The target was the autoproteolytic subunit of bacterial DNA polymerase V, an error-prone enzyme that copies past DNA damage. The site was a surface of hydrophobic and aromatic strand residues bordered by loops, several of them acidic.

Target sequence: MNDYRVSLFLWRVPCGFPSPADDYVEAPLDLNELVIAHPAATFYVRVSGDSMKNAAICDGDIIVVDRAQDPGNNSVVMAYLNGEFTVKRLSQQEDAAYLVPENPLYPSIRVDDTADFYVWGVVTYCIHKVV

Starting antibody Fv: VH: EVQLVESGGGLVQPGGSLRLSCAASGFTSSKYTSHWVRQAPGKGLEWVASIRTLNGNTYYADSVKGRFTISADTSKNTAYLQMNSLRAEDTAVYYCARGSSWISPGEFPFAYWGQGTLVTVSS VL: DIQMTQSPSSLSASVGDRVTITCRASQSILSDLAWYQQKPGKAPKLLIYSADVLESGVPSRFSGSRSGTDFTLTISSLQPEDFATYYCQQSFSFLFTFGQGTKVEIK

This is the structural model for those sequences.
């Protein structure tokens, strides 16, 4: 028995001032169905460091990485660059790419003509444990 | 609109040389991965060589290392396969192939193929 | 090097049959597997990439799956235009190894 569907309320709870709940309409949700578009090509990866904190990706989080999804401009990606893996925002032009941190304390990295570079996968979700 | 056209195949004696060309049209980026794949008569597909124009890195099957050289002229949208010291077992139809993007995952599947050029190596 | 072993090497089937072709990698290649169709005298055509994603324009009767290092191409209901040779290919190592092919013939 592997039924992990849990109710998703269709009403949105405000994070600012409290407001009255109106209708408790609900639909079933299985998180695997939500986060996994390509099961053969989807991986969970634990991240470290804070270079992506302004994208709400924090040290110790688990990211959902889809290796079949085409990255767009400004996708968050797991990338291989010159022997190392990193998580950054991809800024791409027709013949140029930059790996951009989401933290102003860290520099952007230009992918130059000597780089051994590829996008390993697109980060689609972040699982952050609220403590 | 997107097209790959091979040329340069023909009959050559063992020990000879040929240069194959793969002219690409309808692509907008000068960065890509280009491939050569061969198929001997009645046989399966054999990957031969690849080049990433991003950094110029080249990769070769063991069966052709030291004899074949892949290159690209991105200003002409053309990839080349220089084949030296040809042997009878190099007889095949040679296809060029290319990914749809220079950024993975679209870089690595062979989304586009030419129609092939025949290379015959015999005395 | 990574070896790709296809099974079966050939099969005979009738229109409407469900056809399954397998490809086994000699080591882990994650999801870095593509399937190609080739008809006699023609260039190969990409069907599936990343193990289970259909290329644009490929009919939905084609599907792919992965279990560890075992990969499967399935044709849910064989059509006359599907009689061809099918190849798997890995792209994990920049050595782009093909399987030996599976010929699907009309019964």
């Amino acid at each position: 028995m592997n039924d992990y569907r849990v109710s998703l309320f269709l009403w949105r709870v405000p994070c600012g001032f409290p407001s009255p709940a109106d209708d408790y309409v609900e639909a079933p949700l299985d998180l695997n169905e939500l986060v996994i578009a390509h099961p053969a090509a989807t991986f969970y990866v634990r991240v470290s460091g804070d270079s992506m904190k302004n994208a709400a990706i924090c040290d110790g989080d688990i990211i959902v990485v889809d290796r079949a999804q085409d990255p767009g401009n400004n996708s968050v990606v797991m990338a291989y660059l010159n022997g190392e893996f990193t998580v950054k925002r991809l800024s791409q032009q027709e013949d140029a790419a930059y790996l951009v941190p989401e933290n102003p304390l860290y520099p952007s990295i230009r992918v130059d003509d000597t780089a051994d570079f590829y996008v390993w996968g697109v980060v689609t979700y972040c699982i952050h444990k609220v403590v | 609109e997107v097209q790959l056209v091979e040329s340069g195949g023909g009959l050559v004696q063992p020990g000879g040389s040929l240069r194959l060309s793969c002219a690409a049209s309808g692509f907008t980026s000068s960065k890509y991965t280009s491939h050569w794949v061969r198929q001997a008569p009645g046989k399966g597909l054999e990957w031969v060589a690849s080049i990433r124009t991003l950094n110029g890195n080249t990769y070769y099957a063991d069966s052709v290392k030291g004899r074949f050289t892949i290159s690209a002229d991105t200003s002409k949208n053309t990839a080349y396969l220089q084949m030296n010291s040809l042997r009878a077992e190099d007889t095949a139809v040679y296809y060029c192939a290319r990914g749809s993007s220079w950024i993975s995952p679209g870089e690595f599947p062979f989304a586009y193929w030419g129609q092939g050029t025949l290379v015959t190596v015999s005395s | 090097d990574i070896q790709m072993t296809q099974s079966p090497s050939s099969l005979s089937a009738s229109v409407g049959d469900r056809v399954t072709i397998t490809c086994r990698a000699s080591q882990s290649i994650l999801s870095d597997l593509a399937w190609y169709q080739q008809k006699p005298g023609k260039a190969p055509k990409l069907l599936i990439y990343s193990a289970d994603v259909l290329e644009s324009g490929v009919p939905s009767r084609f599907s792919g799956s992965r279990s560890g290092t075992d990969f499967t191409l399935t044709i849910s209901s064989l059509q006359p235009e599907d009689f061809a040779t099918y190849y798997c290919q890995q792209s994990f190592s920049f050595l782009f190894t093909f399987g030996q092919g599976t010929k699907v013939e009309i019964k």

Numbering runs sequentially along each chain, and antibody residues are marked heavy or light. All structures and binding effects were computed, and would need confirming by experiment.

In the starting model, heavy CDR-H1 met target Asp95, CDR-H2 met target Ala115 to Phe117, and CDR-H3 lay across target Pro71, Leu90, Gln92 and Val119. The light chain covered target His38, Ala40, Ala41, Phe43, Arg67, Ala68 and Trp120.

In trial 1, heavy Ser104→Met made predicted binding far weaker than in the starting design, which was kept. This CDR-H3 serine had hydrogen-bonded to the backbone of target Val119. The methionine variant could not be placed reliably on the target, so crowding by the longer side chain was only a possible explanation.

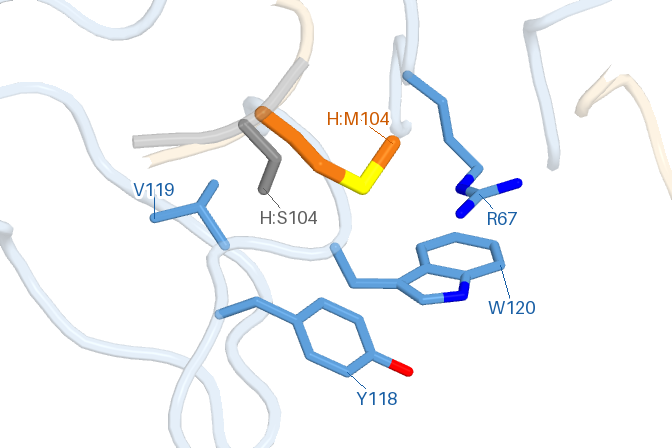
Heavy Ser104→Met near target Arg67, Tyr118, Val119 and Trp120, with the old side chain gray, the new one orange and target residues blue. Dashes in these pictures mark polar contacts in a single prediction; the text follows the consensus of the predictions, so the two can differ.

With light Asp52→Glu in trial 2, computed binding went up, and this became the best design so far. The CDR-L2 aspartate had rested against target Ala40 and hydrogen-bonded to its backbone. Glutamate kept both interactions and also packed against target His38. Its extra methylene probably let it cover more of this loop.

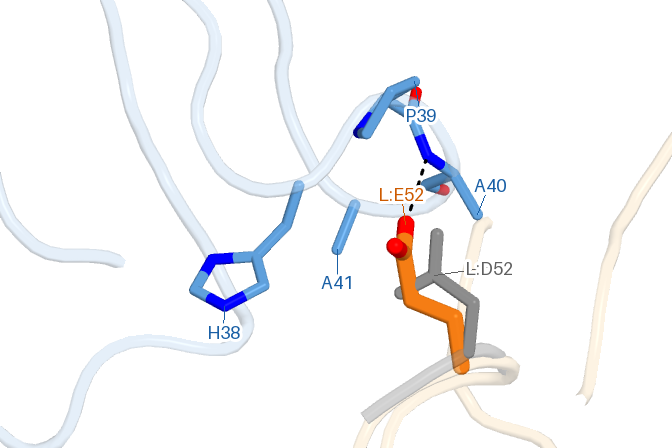
Light Asp52→Glu beside target His38, Pro39, Ala40 and Ala41.

Trial 3, heavy Ser104→Tyr, scored far below the best design so far and was discarded. In that design the serine only grazed target Pro71 and Val119. Tyrosine gave no dependable model of the complex, which suggested that the loose contact did not mean there was room for an aromatic ring.

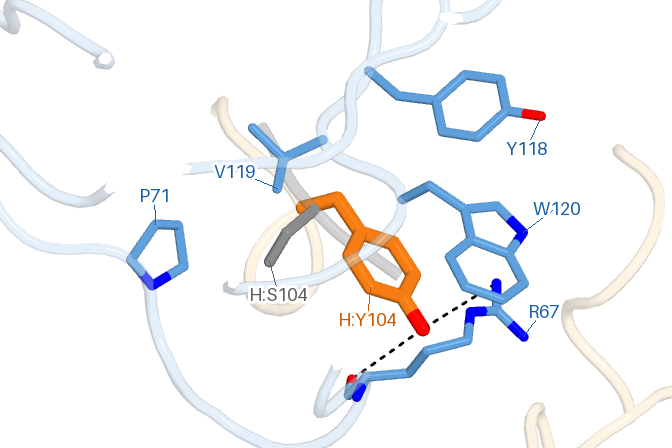
Heavy Ser104→Tyr near target Arg67, Pro71, Tyr118, Val119 and Trp120.

Trial 4 introduced heavy Ser104→Met alongside the retained light Glu52, and predicted binding was weaker than in the best design so far. This time methionine could be modelled, lying against target Val119 and Trp120 where serine had made little contact. The added hydrophobic packing did not pay off, perhaps because fitting a long side chain strained the loop, and serine stayed.

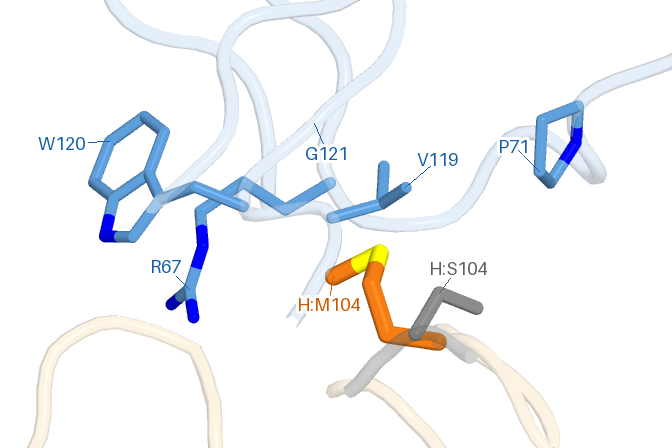
Heavy Ser104→Met with target Arg67, Pro71, Val119, Trp120 and Gly121.

Heavy Asn57→Lys, in trial 5, left computed binding about the same and was not adopted. The CDR-H2 asparagine had no persistent target contact, whereas lysine formed a salt bridge with target Asp116. Heavy Trp102 also gained a hydrogen bond to the target Glu94 backbone and packing against target Asp95. Since heavy Arg52 had paired with Asp116 from the start, a second positive partner may have had little to add.

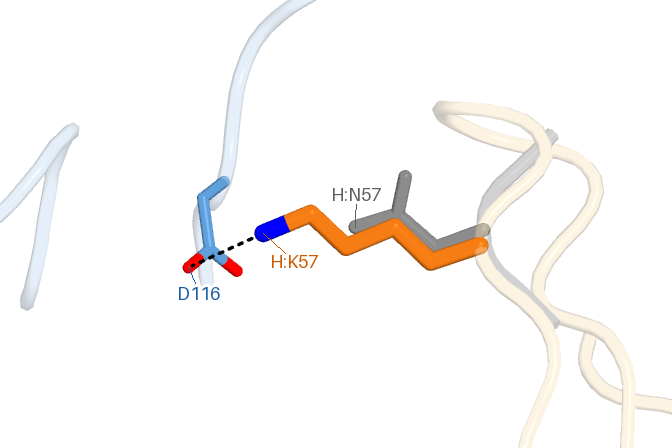
Heavy Asn57→Lys beside target Asp116.

Trial 6 combined heavy Ser30→Asn/light Glu52→Asp/light Ser93→Asn, a set expected to reduce affinity greatly, and it was dropped. Heavy Ser30 in CDR-H1 had bonded to target Asp95 through both backbone and side chain, while asparagine scarcely reached it. Light Asp52 still held target Ala40 but lost His38. Light position 93 in CDR-L3 had no steady contact in either form. Trial 2 suggested that the return to aspartate contributed, but the loss could not be apportioned.

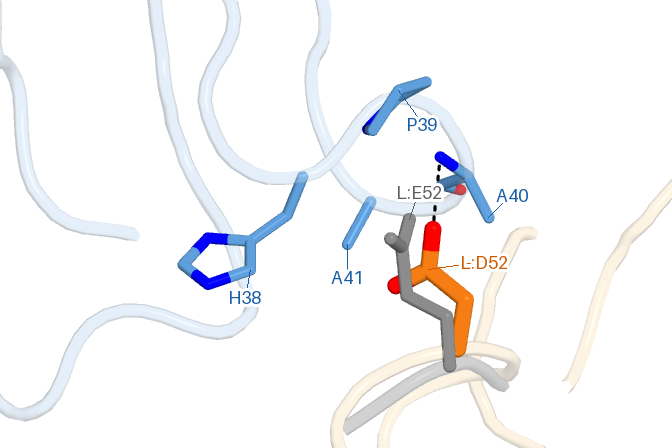
Light Glu52→Asp beside target His38, Pro39, Ala40 and Ala41.

In trial 7, heavy Thr33→Ser scored about level with the best design so far, which remained in place. Neither residue at this CDR-H1 position engaged the target consistently, so removing a methyl group presumably changed little at the interface.

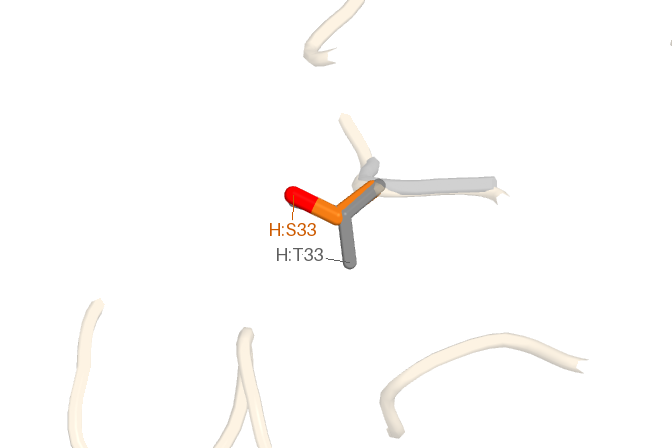
Heavy Thr33→Ser, with no target residue close enough to be drawn.

Predicted binding was essentially unchanged by heavy Ser104→Ala in trial 8, and serine was retained. Alanine packed against target Val119, which serine had only brushed. Elsewhere, heavy Asn55 gained packing with target Ala115, and heavy Trp102 with target Asp95. Together with the methionine and tyrosine results, this implied that small size mattered more here than the hydroxyl group.

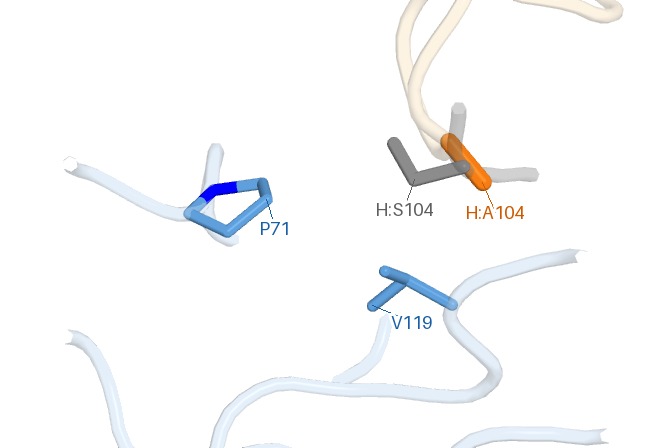
Heavy Ser104→Ala beside target Pro71 and Val119.

Under heavy Gly106→Ser/light Ser31→Glu/light Ser50→Gly, in trial 9, computed binding went down, and none of the three was kept. Heavy Ser106 in CDR-H3 hydrogen-bonded to target Asp70, where glycine had made no lasting contact. Light Glu31 in CDR-L1 extended the packing from target Ala41 to Ala40 and Arg67, forming a salt bridge with the arginine. Light Gly50 in CDR-L2 gave up the contact with target Ala68 and only skimmed Ala40. Heavy Trp102 also bonded to the target Glu94 backbone, and heavy Pro105 packed against Arg67. These gains did not explain the decline. Losing Ala68, or placing another acid next to light Asp32, may have outweighed them, but neither was tested alone.

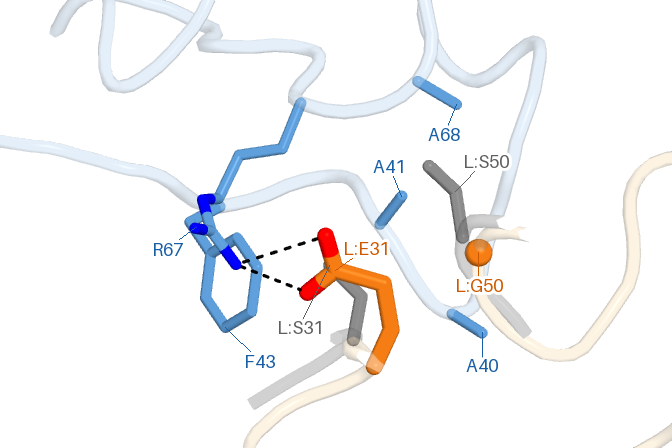
Light Ser31→Glu/light Ser50→Gly with target Ala40, Ala41, Phe43, Arg67 and Ala68.

Trial 10, heavy Ser30→Lys, was expected to have little effect on affinity and was not carried forward. Lysine preserved the backbone hydrogen bond to target Asp95 but lost the one made by the serine side chain, and formed no salt bridge in its place. The hydroxyl therefore appeared dispensable.

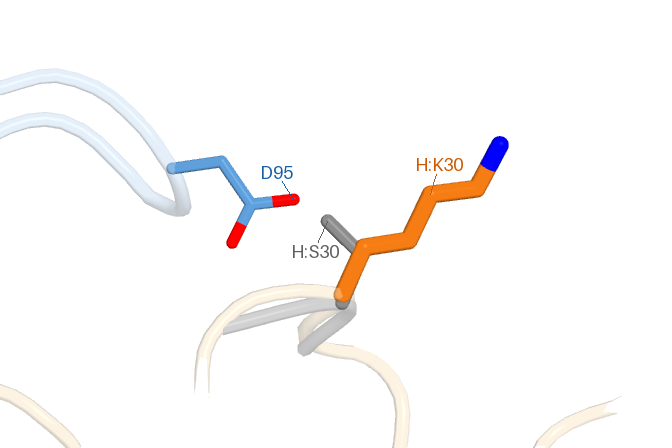
Heavy Ser30→Lys beside target Asp95.

In trial 11, heavy Ser30→Ala/heavy Leu54→Ser/heavy Pro105→Ile made predicted binding much weaker and was rejected. Previously, heavy Ser30 had bonded to target Asp95, heavy Leu54 in CDR-H2 had packed against target Phe117, and heavy Pro105 in CDR-H3 had lightly touched target Arg67. No reliable bound arrangement emerged for the variant. Removing a hydrophobic contact or a proline that constrained the loop could have been responsible, but the substitutions were not separated.

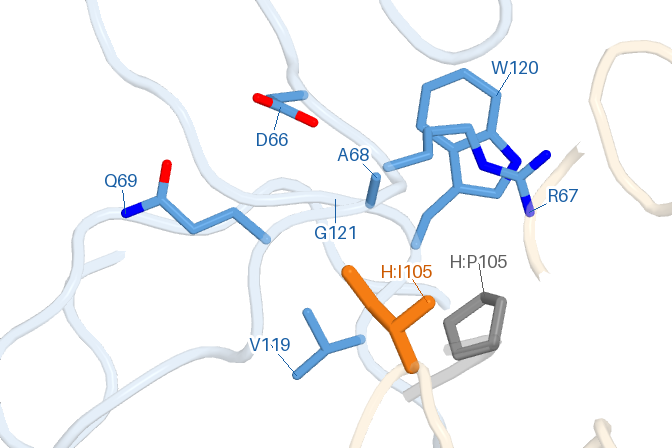
Heavy Pro105→Ile near target Asp66 to Gln69 and Val119 to Gly121.

Computed binding held roughly steady with light Tyr49→Met in trial 12, and the best design so far stood. This framework tyrosine had made only marginal contact with target Ala68, and methionine made none consistently. The position seemed peripheral to the interface.

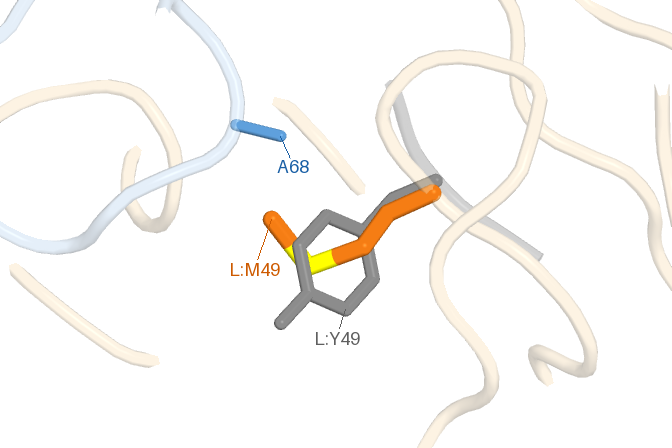
Light Tyr49→Met near target Ala68.

Trial 13, heavy Leu54→Tyr/heavy Ser100→Gly/light Glu52→Asp, scored far below the best design so far and was set aside. It replaced the leucine against target Phe117 and shortened the side chain that reached target His38. Heavy Ser100 had no steady target contact, although glycine could have loosened CDR-H3. The variant could not be positioned with confidence, so the cause remained unresolved.

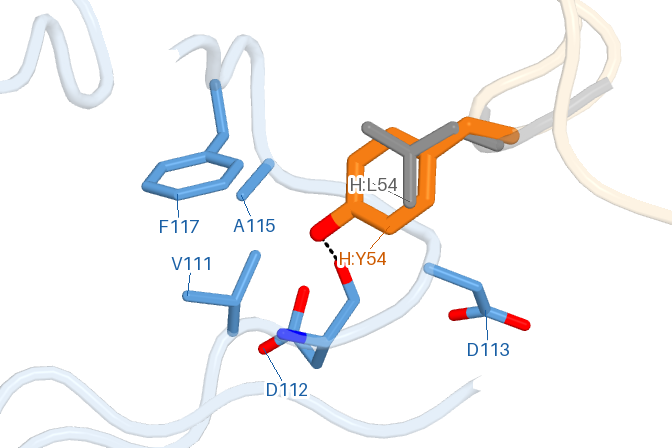
Heavy Leu54→Tyr near target Val111, Asp112, Asp113, Ala115 and Phe117.

With light Glu52→Pro in trial 14, predicted binding was comparable, and glutamate was kept. Proline lost the hydrogen bond to the target Ala40 backbone but packed against target His38, Ala40 and Ala41, while light Val53 gained contact with target Ala68. Glutamate and proline both reached His38 and aspartate did not, suggesting that coverage of this loop counted for more than negative charge.

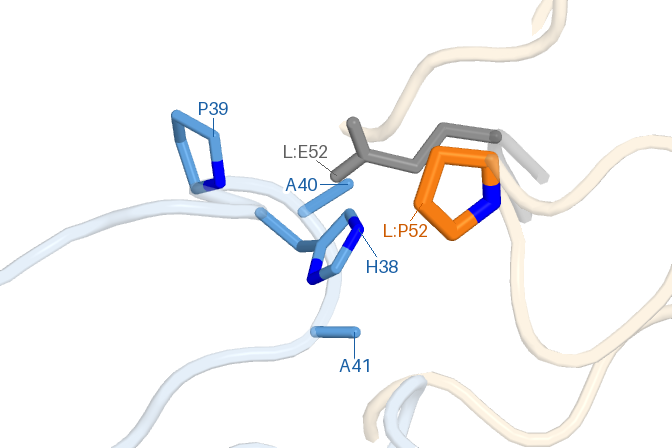
Light Glu52→Pro beside target His38, Pro39, Ala40 and Ala41.

Trial 15, heavy Ile103→Leu/heavy Gly106→Lys/light Leu30→Phe, was expected to enhance affinity, and all three substitutions were adopted. In CDR-H3, heavy Ile103 had packed against target Pro71, Phe117 and Val119, whereas leucine lay against Gln92 and Phe117. Heavy Lys106, like glycine, had no stable contact. In CDR-L1, light Phe30 met target Phe43 and Trp120 as leucine had, now with an aromatic ring. Light Ser31 and light Arg66 gained packing with Phe43, and heavy Ser104 bonded to target Asp70, while heavy Ser29 and Ser30 lost their hydrogen bonds to target Asp95. Fuller packing around Phe43 was a plausible source of the gain, but no single substitution could be credited.

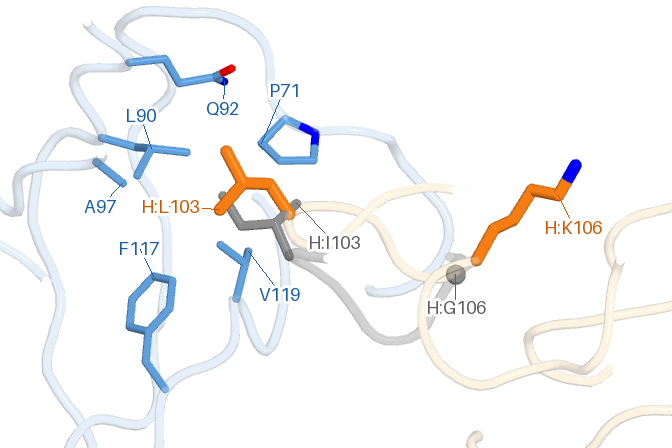
Heavy Ile103→Leu/heavy Gly106→Lys with target Pro71, Leu90, Gln92, Ala97, Phe117 and Val119.

The best design overall thus carried heavy Ile103→Leu/heavy Gly106→Lys/light Leu30→Phe/light Asp52→Glu. Its predicted binding was far stronger than that of the starting design, with moderate confidence in the modelled interface.

Final antibody Fv: VH: EVQLVESGGGLVQPGGSLRLSCAASGFTSSKYTSHWVRQAPGKGLEWVASIRTLNGNTYYADSVKGRFTISADTSKNTAYLQMNSLRAEDTAVYYCARGSSWLSPKEFPFAYWGQGTLVTVSS VL: DIQMTQSPSSLSASVGDRVTITCRASQSIFSDLAWYQQKPGKAPKLLIYSAEVLESGVPSRFSGSRSGTDFTLTISSLQPEDFATYYCQQSFSFLFTFGQGTKVEIK

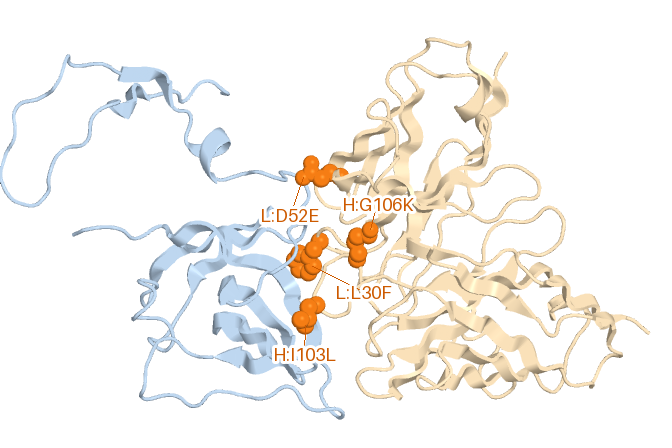
The whole final complex, with the target pale blue, the antibody pale orange and side chains that differ from the start shown as orange spheres.

Overall, the predictions favored hydrophobic cover for the target's aromatic residues: light Phe30 on Phe43 and Trp120, heavy Trp102 and Leu103 on Phe117, and heavy Phe108 and light Phe94 on Tyr118. The modelled salt bridges joined heavy Arg52 to target Asp116 and light Asp32 to target Arg67, although most of these aromatic and charged positions were never varied. The clearest preferences were for a light residue 52 that reached target His38 as well as Ala40, such as glutamate or proline, and a small heavy residue 104, serine or alanine. The predictions argued against bulk at heavy 104 and against aspartate at light 52, and showed no advantage in designs with a second salt bridge to target Asp116 or Arg67. Heavy Leu54, heavy Pro105 and light Ser50 were changed only in combinations that scored lower, which supported keeping them provisionally.